Client: The target is coenzyme PQQ synthesis protein D (PqqD) from Synechococcales: MSFQRLMTSSTKRFKQHHHAVCTELDGEVALFQSKTCDYLVLNETGSAIWKVLKAQPTLPEICKHLQDEYEVAPDECKLSVEAWLEAALEKNVIVVVDD

The starting nanobody, numbered sequentially rather than by an antibody scheme, is: QVQLVESGGGLVQPGGSLRLSCAASGSIDRILEIGWYRQAPGEQRESVASMITLDMLYYADSVKGRFTISRDNAKNTVALQMNSLKPEDTAVYYCHARQYVDDETVDYWGQGTQVTVSS

In silico complex, binder last:
């Protein structure tokens, strides 16, 4: 399944989709994918991941950033970030960097 | 395994509000996503709103601005506040959860609760 393929490669990098329009409202980040009309709301942790995507990080780099700011077991962080990335890919608000 | 129990459905006039609740019990570790689907007669079941791990919320275009999904971690419940209800919102609403278990994801569904929006 695509979820397993994504999670077995720690070298893939992720970036924001250029058609994902970002708006900040009252401490929340709203994402609208202008081509698919998908609508997402990102709160504190999700917004932090979204901002880190500007550096085109790998999954381990995202996890390290979150663990530096939160007290989360490494296995729990990895699983949660994987689910986050899978959802963001399905909604076309992020993409895998071509290389 | 996870059991999901919905409540809060009923009959309401157009423009009214309802609050659905979903209580999750059992082995509830590693729930990656929990949310609501709905199905009207003769239609396919569709996602309405979901809470994905790490503070990501999804809303279907047809309900954005009117519905709000929220969680009460002390009670292990997820609620769907439905405002400005329309006849088109009439459906059976199902709670859904996705859990990670031993390198697999497992989906769980509640029994469904009927929401009817009619004069």

Where does it sit?

Consultant: Its CDR2 pairs backbone to backbone with the target's strand around Y39 and V41, and reaches helices bearing T45 and L79 through K91. CDR1 and CDR3 touch target L79. Every structure and outcome here is a prediction, and none of these binders has been made or tested.

Client: What does L54I/Y58L, both in CDR2, do?

Consultant: The predicted effect is strongly negative. Binder L54 nestles among target T45, I49, S80, V81 and W84, whereas isoleucine only grazes N43. Branching near the backbone may fit poorly here. L58 keeps the tyrosine's contacts with target L40 and K91, though either substitution could contribute.

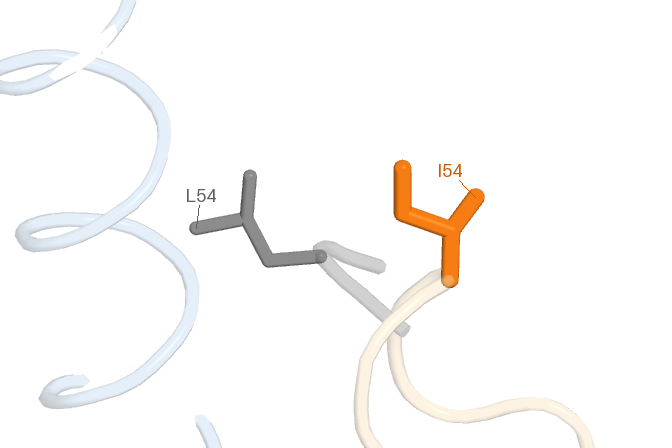
L54I with the old binder overlaid on the new pose, old side chain gray and new orange; target residues, elsewhere blue, are too distant to draw. In every panel, a dashed line is a polar contact in that particular model; a bond that most other predictions lack is treated as absent in the text.

Client: And L54I with Y100L in CDR3?

Consultant: Predicted binding is much weaker. I54 again loses the leucine's nonpolar contacts, making just a backbone hydrogen bond to target N43, while position 100 trades target L79 for F3. The repeat casts suspicion on isoleucine without isolating it.

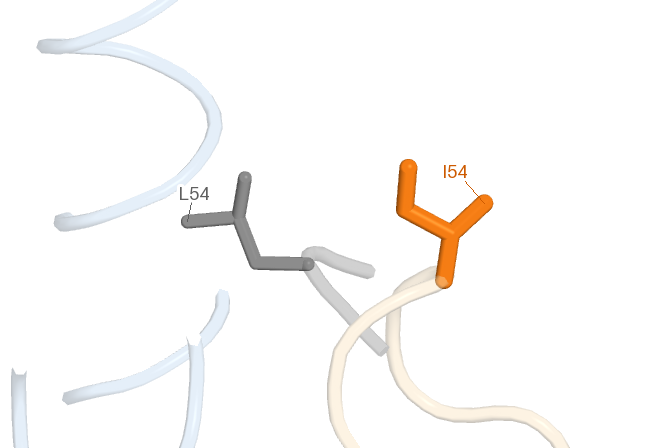
L54I with the old binder overlaid on the new pose, and no target residue near enough to draw.

Client: What about L32W/Y58W, in CDR1 and CDR2?

Consultant: This variant is a poorer predicted binder. W32 keeps the leucine's contact with target A83 but loses L79. W58 still meets target L40 and K91 and adds a hydrogen bond to D38, so the extra bulk brings no net benefit.

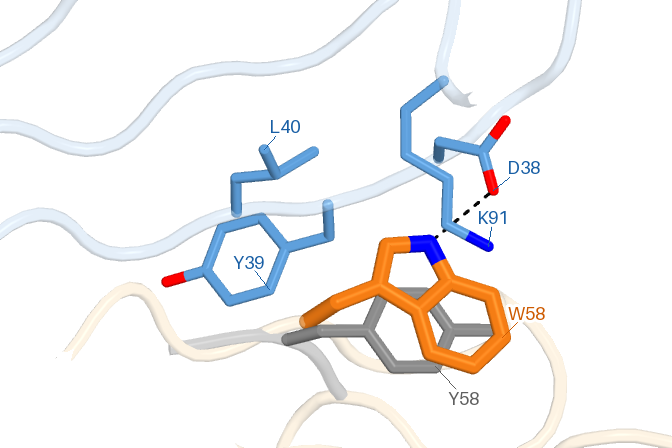
Y58W beside target D38, Y39, L40 and K91.

Client: How does L57G/Y100I fare?

Consultant: It is predicted to bind more weakly. Glycine preserves the backbone hydrogen bond with target V41 but has no side chain to cover it, and its flexibility may loosen the strand. Position 100 again moves from target L79 to F3, and binder R30 and L32 also let go of L79.

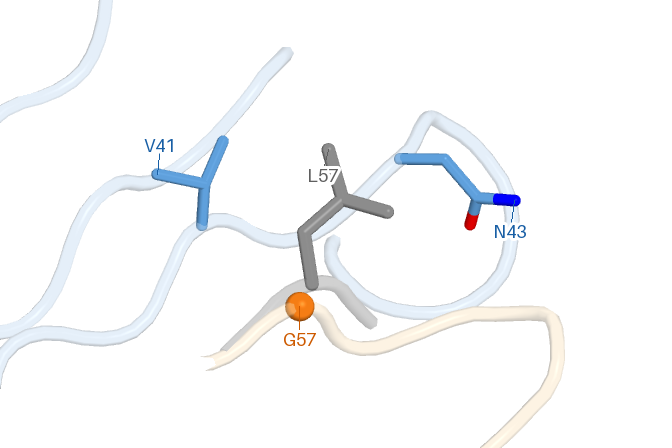
L57G near target V41 and N43.

Client: What happens with D55N/Y58L in CDR2?

Consultant: Predicted binding is far weaker, with no reliable placement of the nanobody. The original D55 hydrogen bonds to target T45's side chain and backbone at the start of a helix, where negative charge is often favorable. Neutral asparagine may serve less well, but Y58 is replaced too.

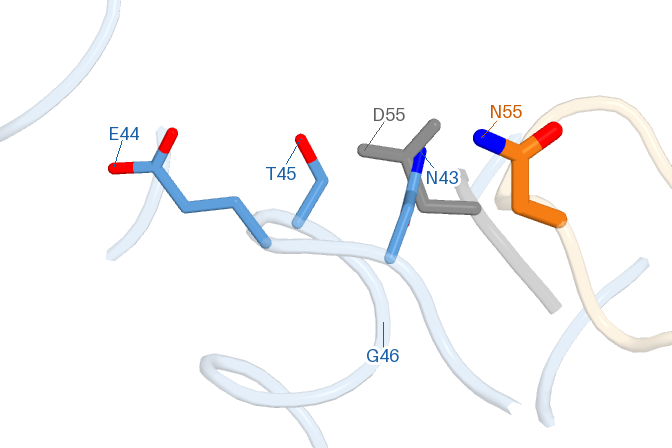
D55N beside target N43, E44, T45 and G46.

Client: And T53V/Y58N, in the same loop?

Consultant: The predicted effect is sharply negative, and the pose is uncertain. Valine removes the hydroxyl of binder T53, which lies against target S80. Asparagine removes the ring that meets target L40 and K91. Either loss could matter.

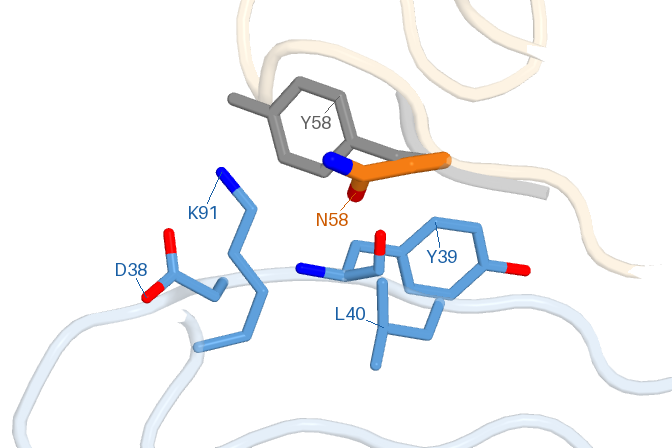
Y58N overlaid on the earlier pose, with target D38, Y39, L40 and K91.

Client: What of T53N/Y100P?

Consultant: It is a much poorer predicted binder, without a dependable pose. Asparagine changes the shape facing target S80, while proline removes the ring touching target L79 and may distort CDR3. Their effects cannot be separated.

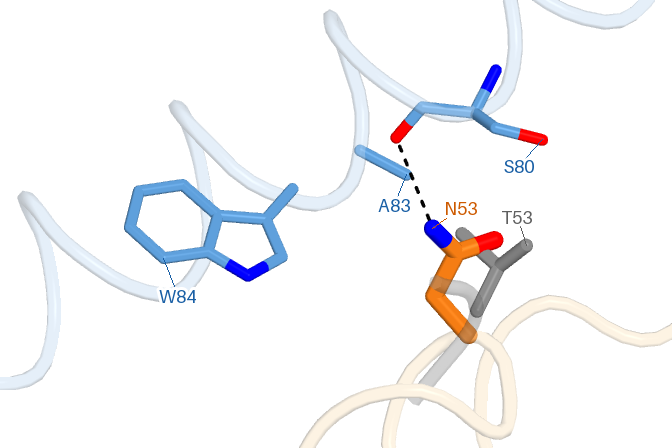
T53N near target S80, A83 and W84.

Client: How about M56S/Y100V, in CDR2 and CDR3?

Consultant: This variant is predicted to bind far more weakly. Binder M56 fills a hydrophobic pocket of target L40, L42, W84, A87 and A88. Serine only hydrogen bonds to W84, probably leaving the pocket underfilled. V100 leaves target L79 and merely brushes Q4, and binder E33 comes near the like-charged target E90.

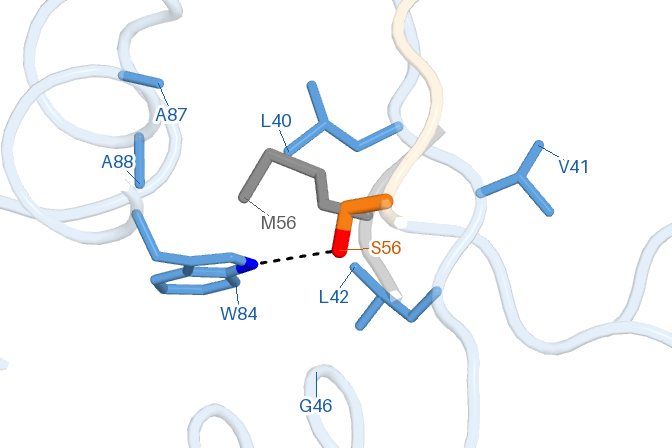
M56S amid target L40, L42, W84, A87 and A88.

Client: What does E33R/T53E, in CDR1 and CDR2, do?

Consultant: The predicted effect is positive, and this becomes the running best. Binder E33 has no lasting contact, whereas arginine forms salt bridges with target E86 and E90. E53 keeps the threonine's contact with target S80, adds a hydrogen bond to it and reaches A83. Both plausibly help, despite lost backbone bonds to target G46 and N43 from binder L54 and D55.

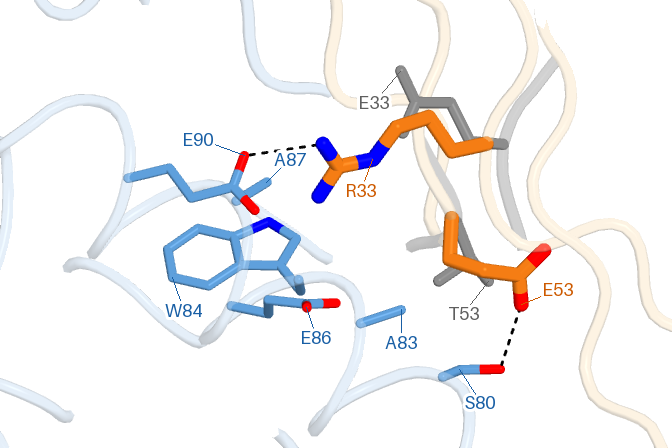
T53E and E33R facing target S80, A83, E86 and E90.

Client: From there, what about E53L with D103H in CDR3?

Consultant: Predicted binding is much weaker, and no trustworthy pose emerges. Leucine cannot make the glutamate's hydrogen bond to target S80. Histidine also removes a negative charge near target R5, although binder D103 hardly reaches that residue.

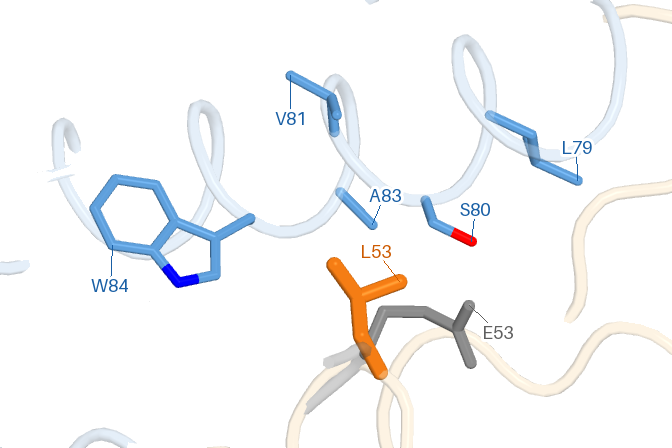
E53L overlaid on the earlier pose, with target L79, S80, A83 and W84.

Client: And E53L/L54S?

Consultant: The predicted effect is heavily negative, again with an unresolved pose. Besides giving up the side chain that bonds to target S80, this shrinks the leucine lying against target T45, V81 and W84 to a small polar residue. Both are plausible costs.

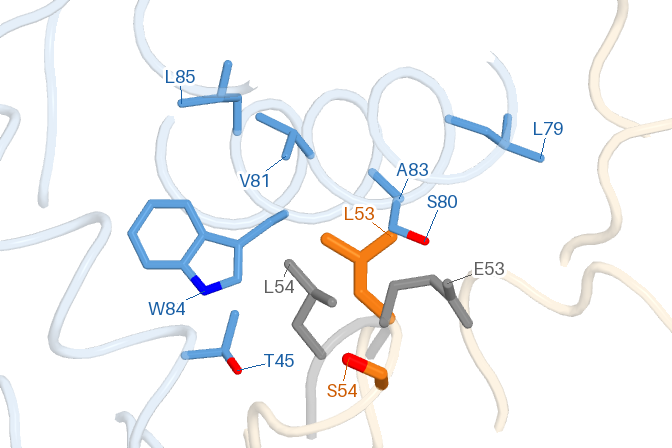
E53L and L54S overlaid on the earlier pose, with target T45, S80, V81 and W84.

Client: What happens with L57F/Y59F, along the CDR2 strand?

Consultant: This is a better predicted binder and the new running best, retaining E33R/T53E. Both positions keep their backbone pairing. F57 extends the leucine's contact from target V41 to N43, and F59 covers target V41 as well as Y39. The rings may shield the paired strands better. The backbone bonds to target G46 and N43 also return.

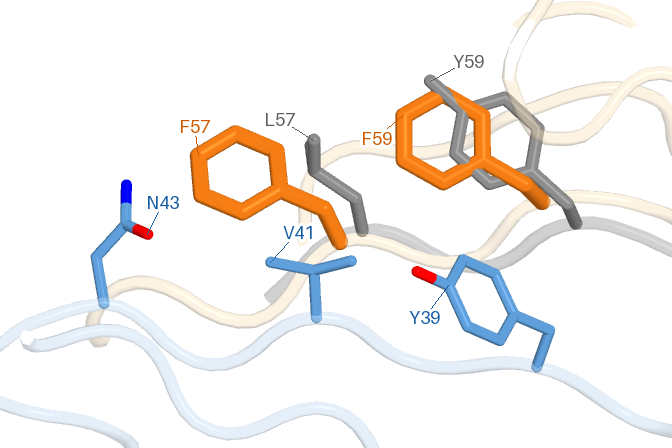
L57F and Y59F along target Y39, V41 and N43.

Client: How does Y58F with R98K in CDR3 compare?

Consultant: It is predicted to bind more weakly. F58 keeps the tyrosine's contacts with target D38, L40 and K91. Binder R98 has a salt bridge with target E86, but the shorter lysine finds no stable partner. That seems the likelier cause, though the missing hydroxyl may count.

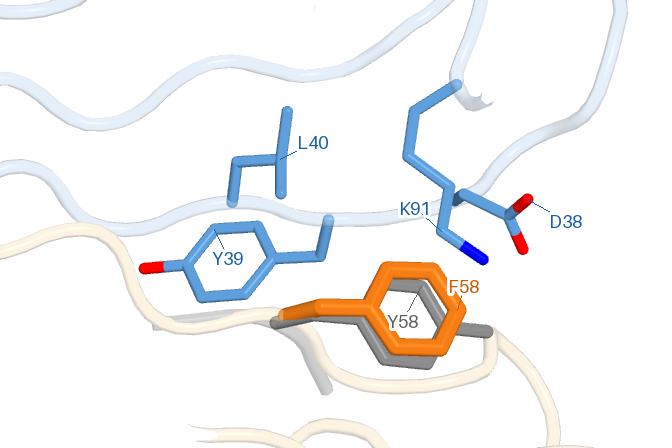
Y58F beside target D38, Y39, L40 and K91.

Client: And D55T/F59I?

Consultant: Predicted binding is far weaker. T55 keeps the backbone bond with target N43 but loses the aspartate's hydrogen bonds to T45. I59 keeps its backbone pairing while losing the ring's contacts with target Y39 and V41. Binder L54 also slips away from target T45 and G46.

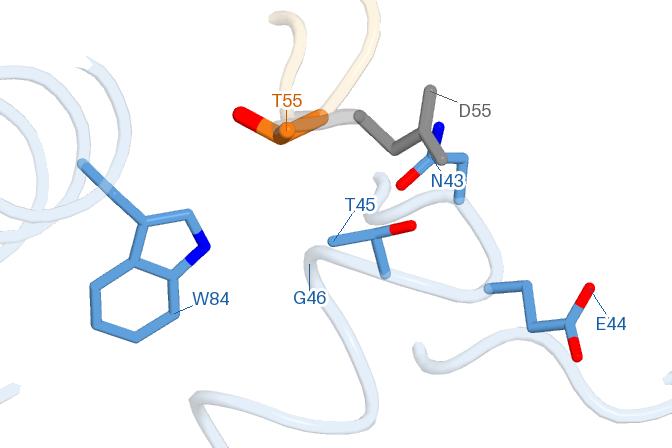
D55T near target N43, T45, G46 and W84.

Client: What about I52V/D55T, both in CDR2?

Consultant: It is predicted to bind more tightly and becomes the running best. The pose shifts, with the smaller V52 meeting target A83 instead of A87. Binder R33 now touches target A87, and binder Y100 reaches A83. T55 again lacks the hydrogen bonds to target T45, but rests against both N43 and T45. Threonine is thus acceptable in this setting, which points toward F59I in the previous variant without proving it responsible.

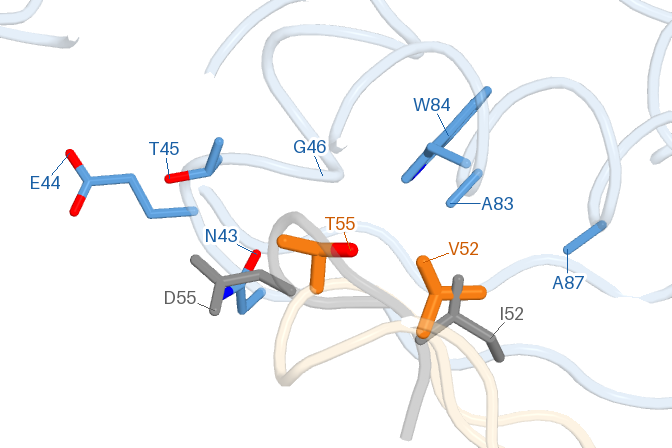
D55T and I52V with target N43, T45, A83 and A87.

Client: What does F57I/F59S do to that design?

Consultant: The predicted effect is strongly negative. Before and after, these positions make only backbone hydrogen bonds, with target V41 and Y39, so the contacts do not explain the drop. The rings might support the binder's own strand.

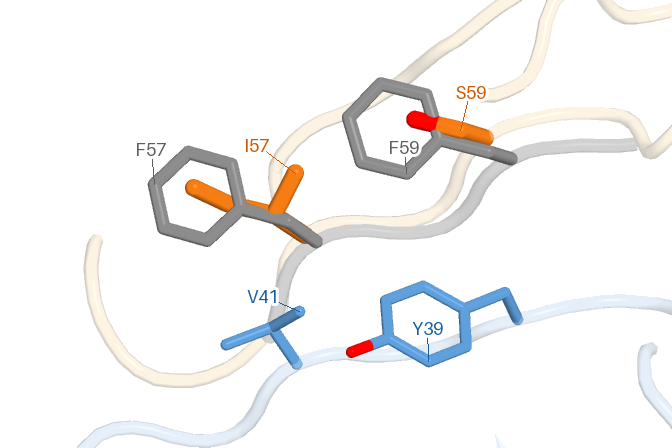
F57I and F59S alongside target Y39 and V41.

Client: How about R33K/F57D?

Consultant: This is a far poorer predicted binder, with no credible pose. Lysine keeps the charge but may not span target E86 and E90 as arginine's broad tip does. Aspartate, a poor strand former, puts charge beside the nonpolar target V41. Either could be responsible.

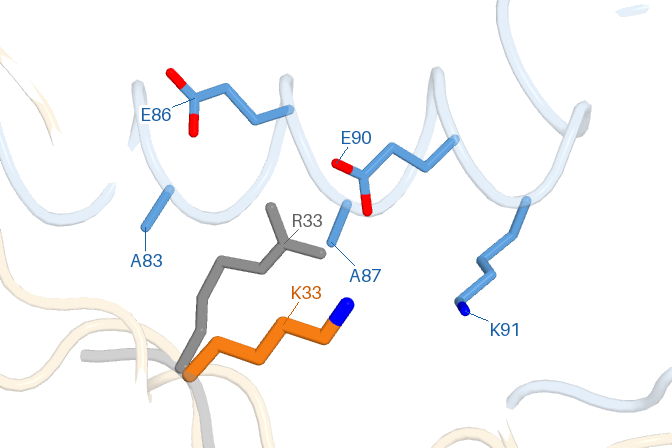
R33K overlaid on the earlier pose, with target A83, E86, A87 and E90.

Client: And M56R/F57A?

Consultant: Predicted binding is much weaker, and the placement is unreliable. Arginine would bring charge into the hydrophobic pocket that methionine fills around target L40, L42 and W84, which is probably costly. Alanine also removes the ring from the position paired with target V41.

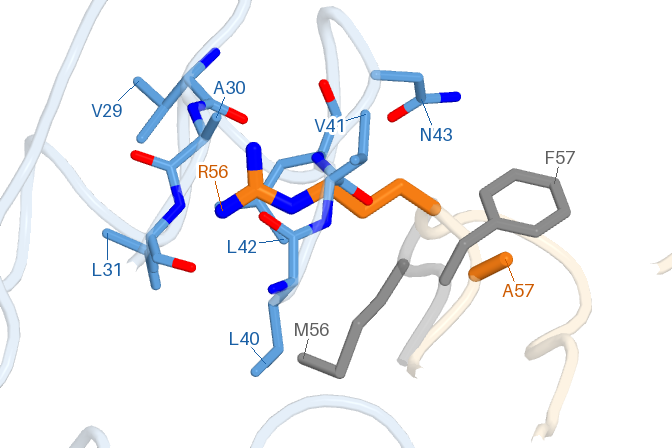
M56R and F57A overlaid on the earlier pose, with target L40, V41, L42 and N43.

Client: Which design is best overall?

Consultant: The one carrying E33R/I52V/T53E/D55T/L57F/Y59F. Its modelled interface is confident, and it is predicted to bind much more tightly than the start.

Its sequence is: QVQLVESGGGLVQPGGSLRLSCAASGSIDRILRIGWYRQAPGEQRESVASMVELTMFYFADSVKGRFTISRDNAKNTVALQMNSLKPEDTAVYYCHARQYVDDETVDYWGQGTQVTVSS

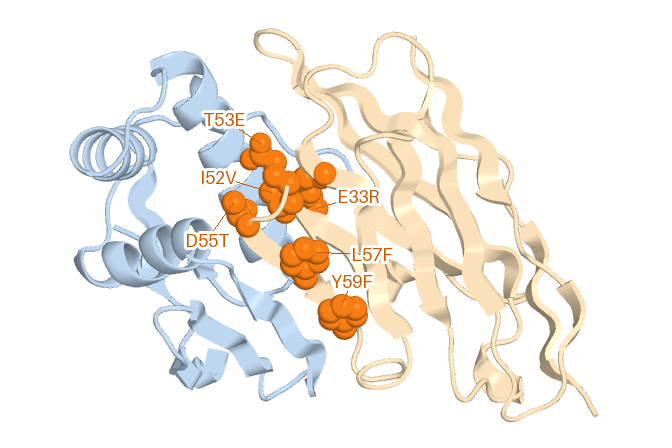
The final complex, with the target pale blue, the binder pale orange and side chains that differ from the start as orange spheres.

Client: So what does this target want from a binder?

Consultant: The predictions favor a CDR2 whose backbone pairs with target Y39, V41 and N43, and a flexible hydrophobic side chain, methionine at binder 56, in the pocket around target L40, L42 and W84. They favor phenylalanine at binder 57 and 59, and tyrosine at 58 against target D38, L40 and K91.

Along the helix, they favor arginine at binder 33 facing target E86 and E90, arginine at 98 and tyrosine at 100 near E86, and glutamate at 53 bonding to target S80. Binder L32 and V52 supply modest nonpolar surfaces for target A83, and threonine at 55 works alongside V52. Leucine remains preferred at 54, although its early side-chain contacts are absent from the final pose.

They argue against serine or arginine at binder 56, nonaromatic replacements at 57 through 59, leucine at 53, isoleucine or serine at 54, and lysine for either arginine. Because the substitutions come in pairs, each preference at a single position remains an inference.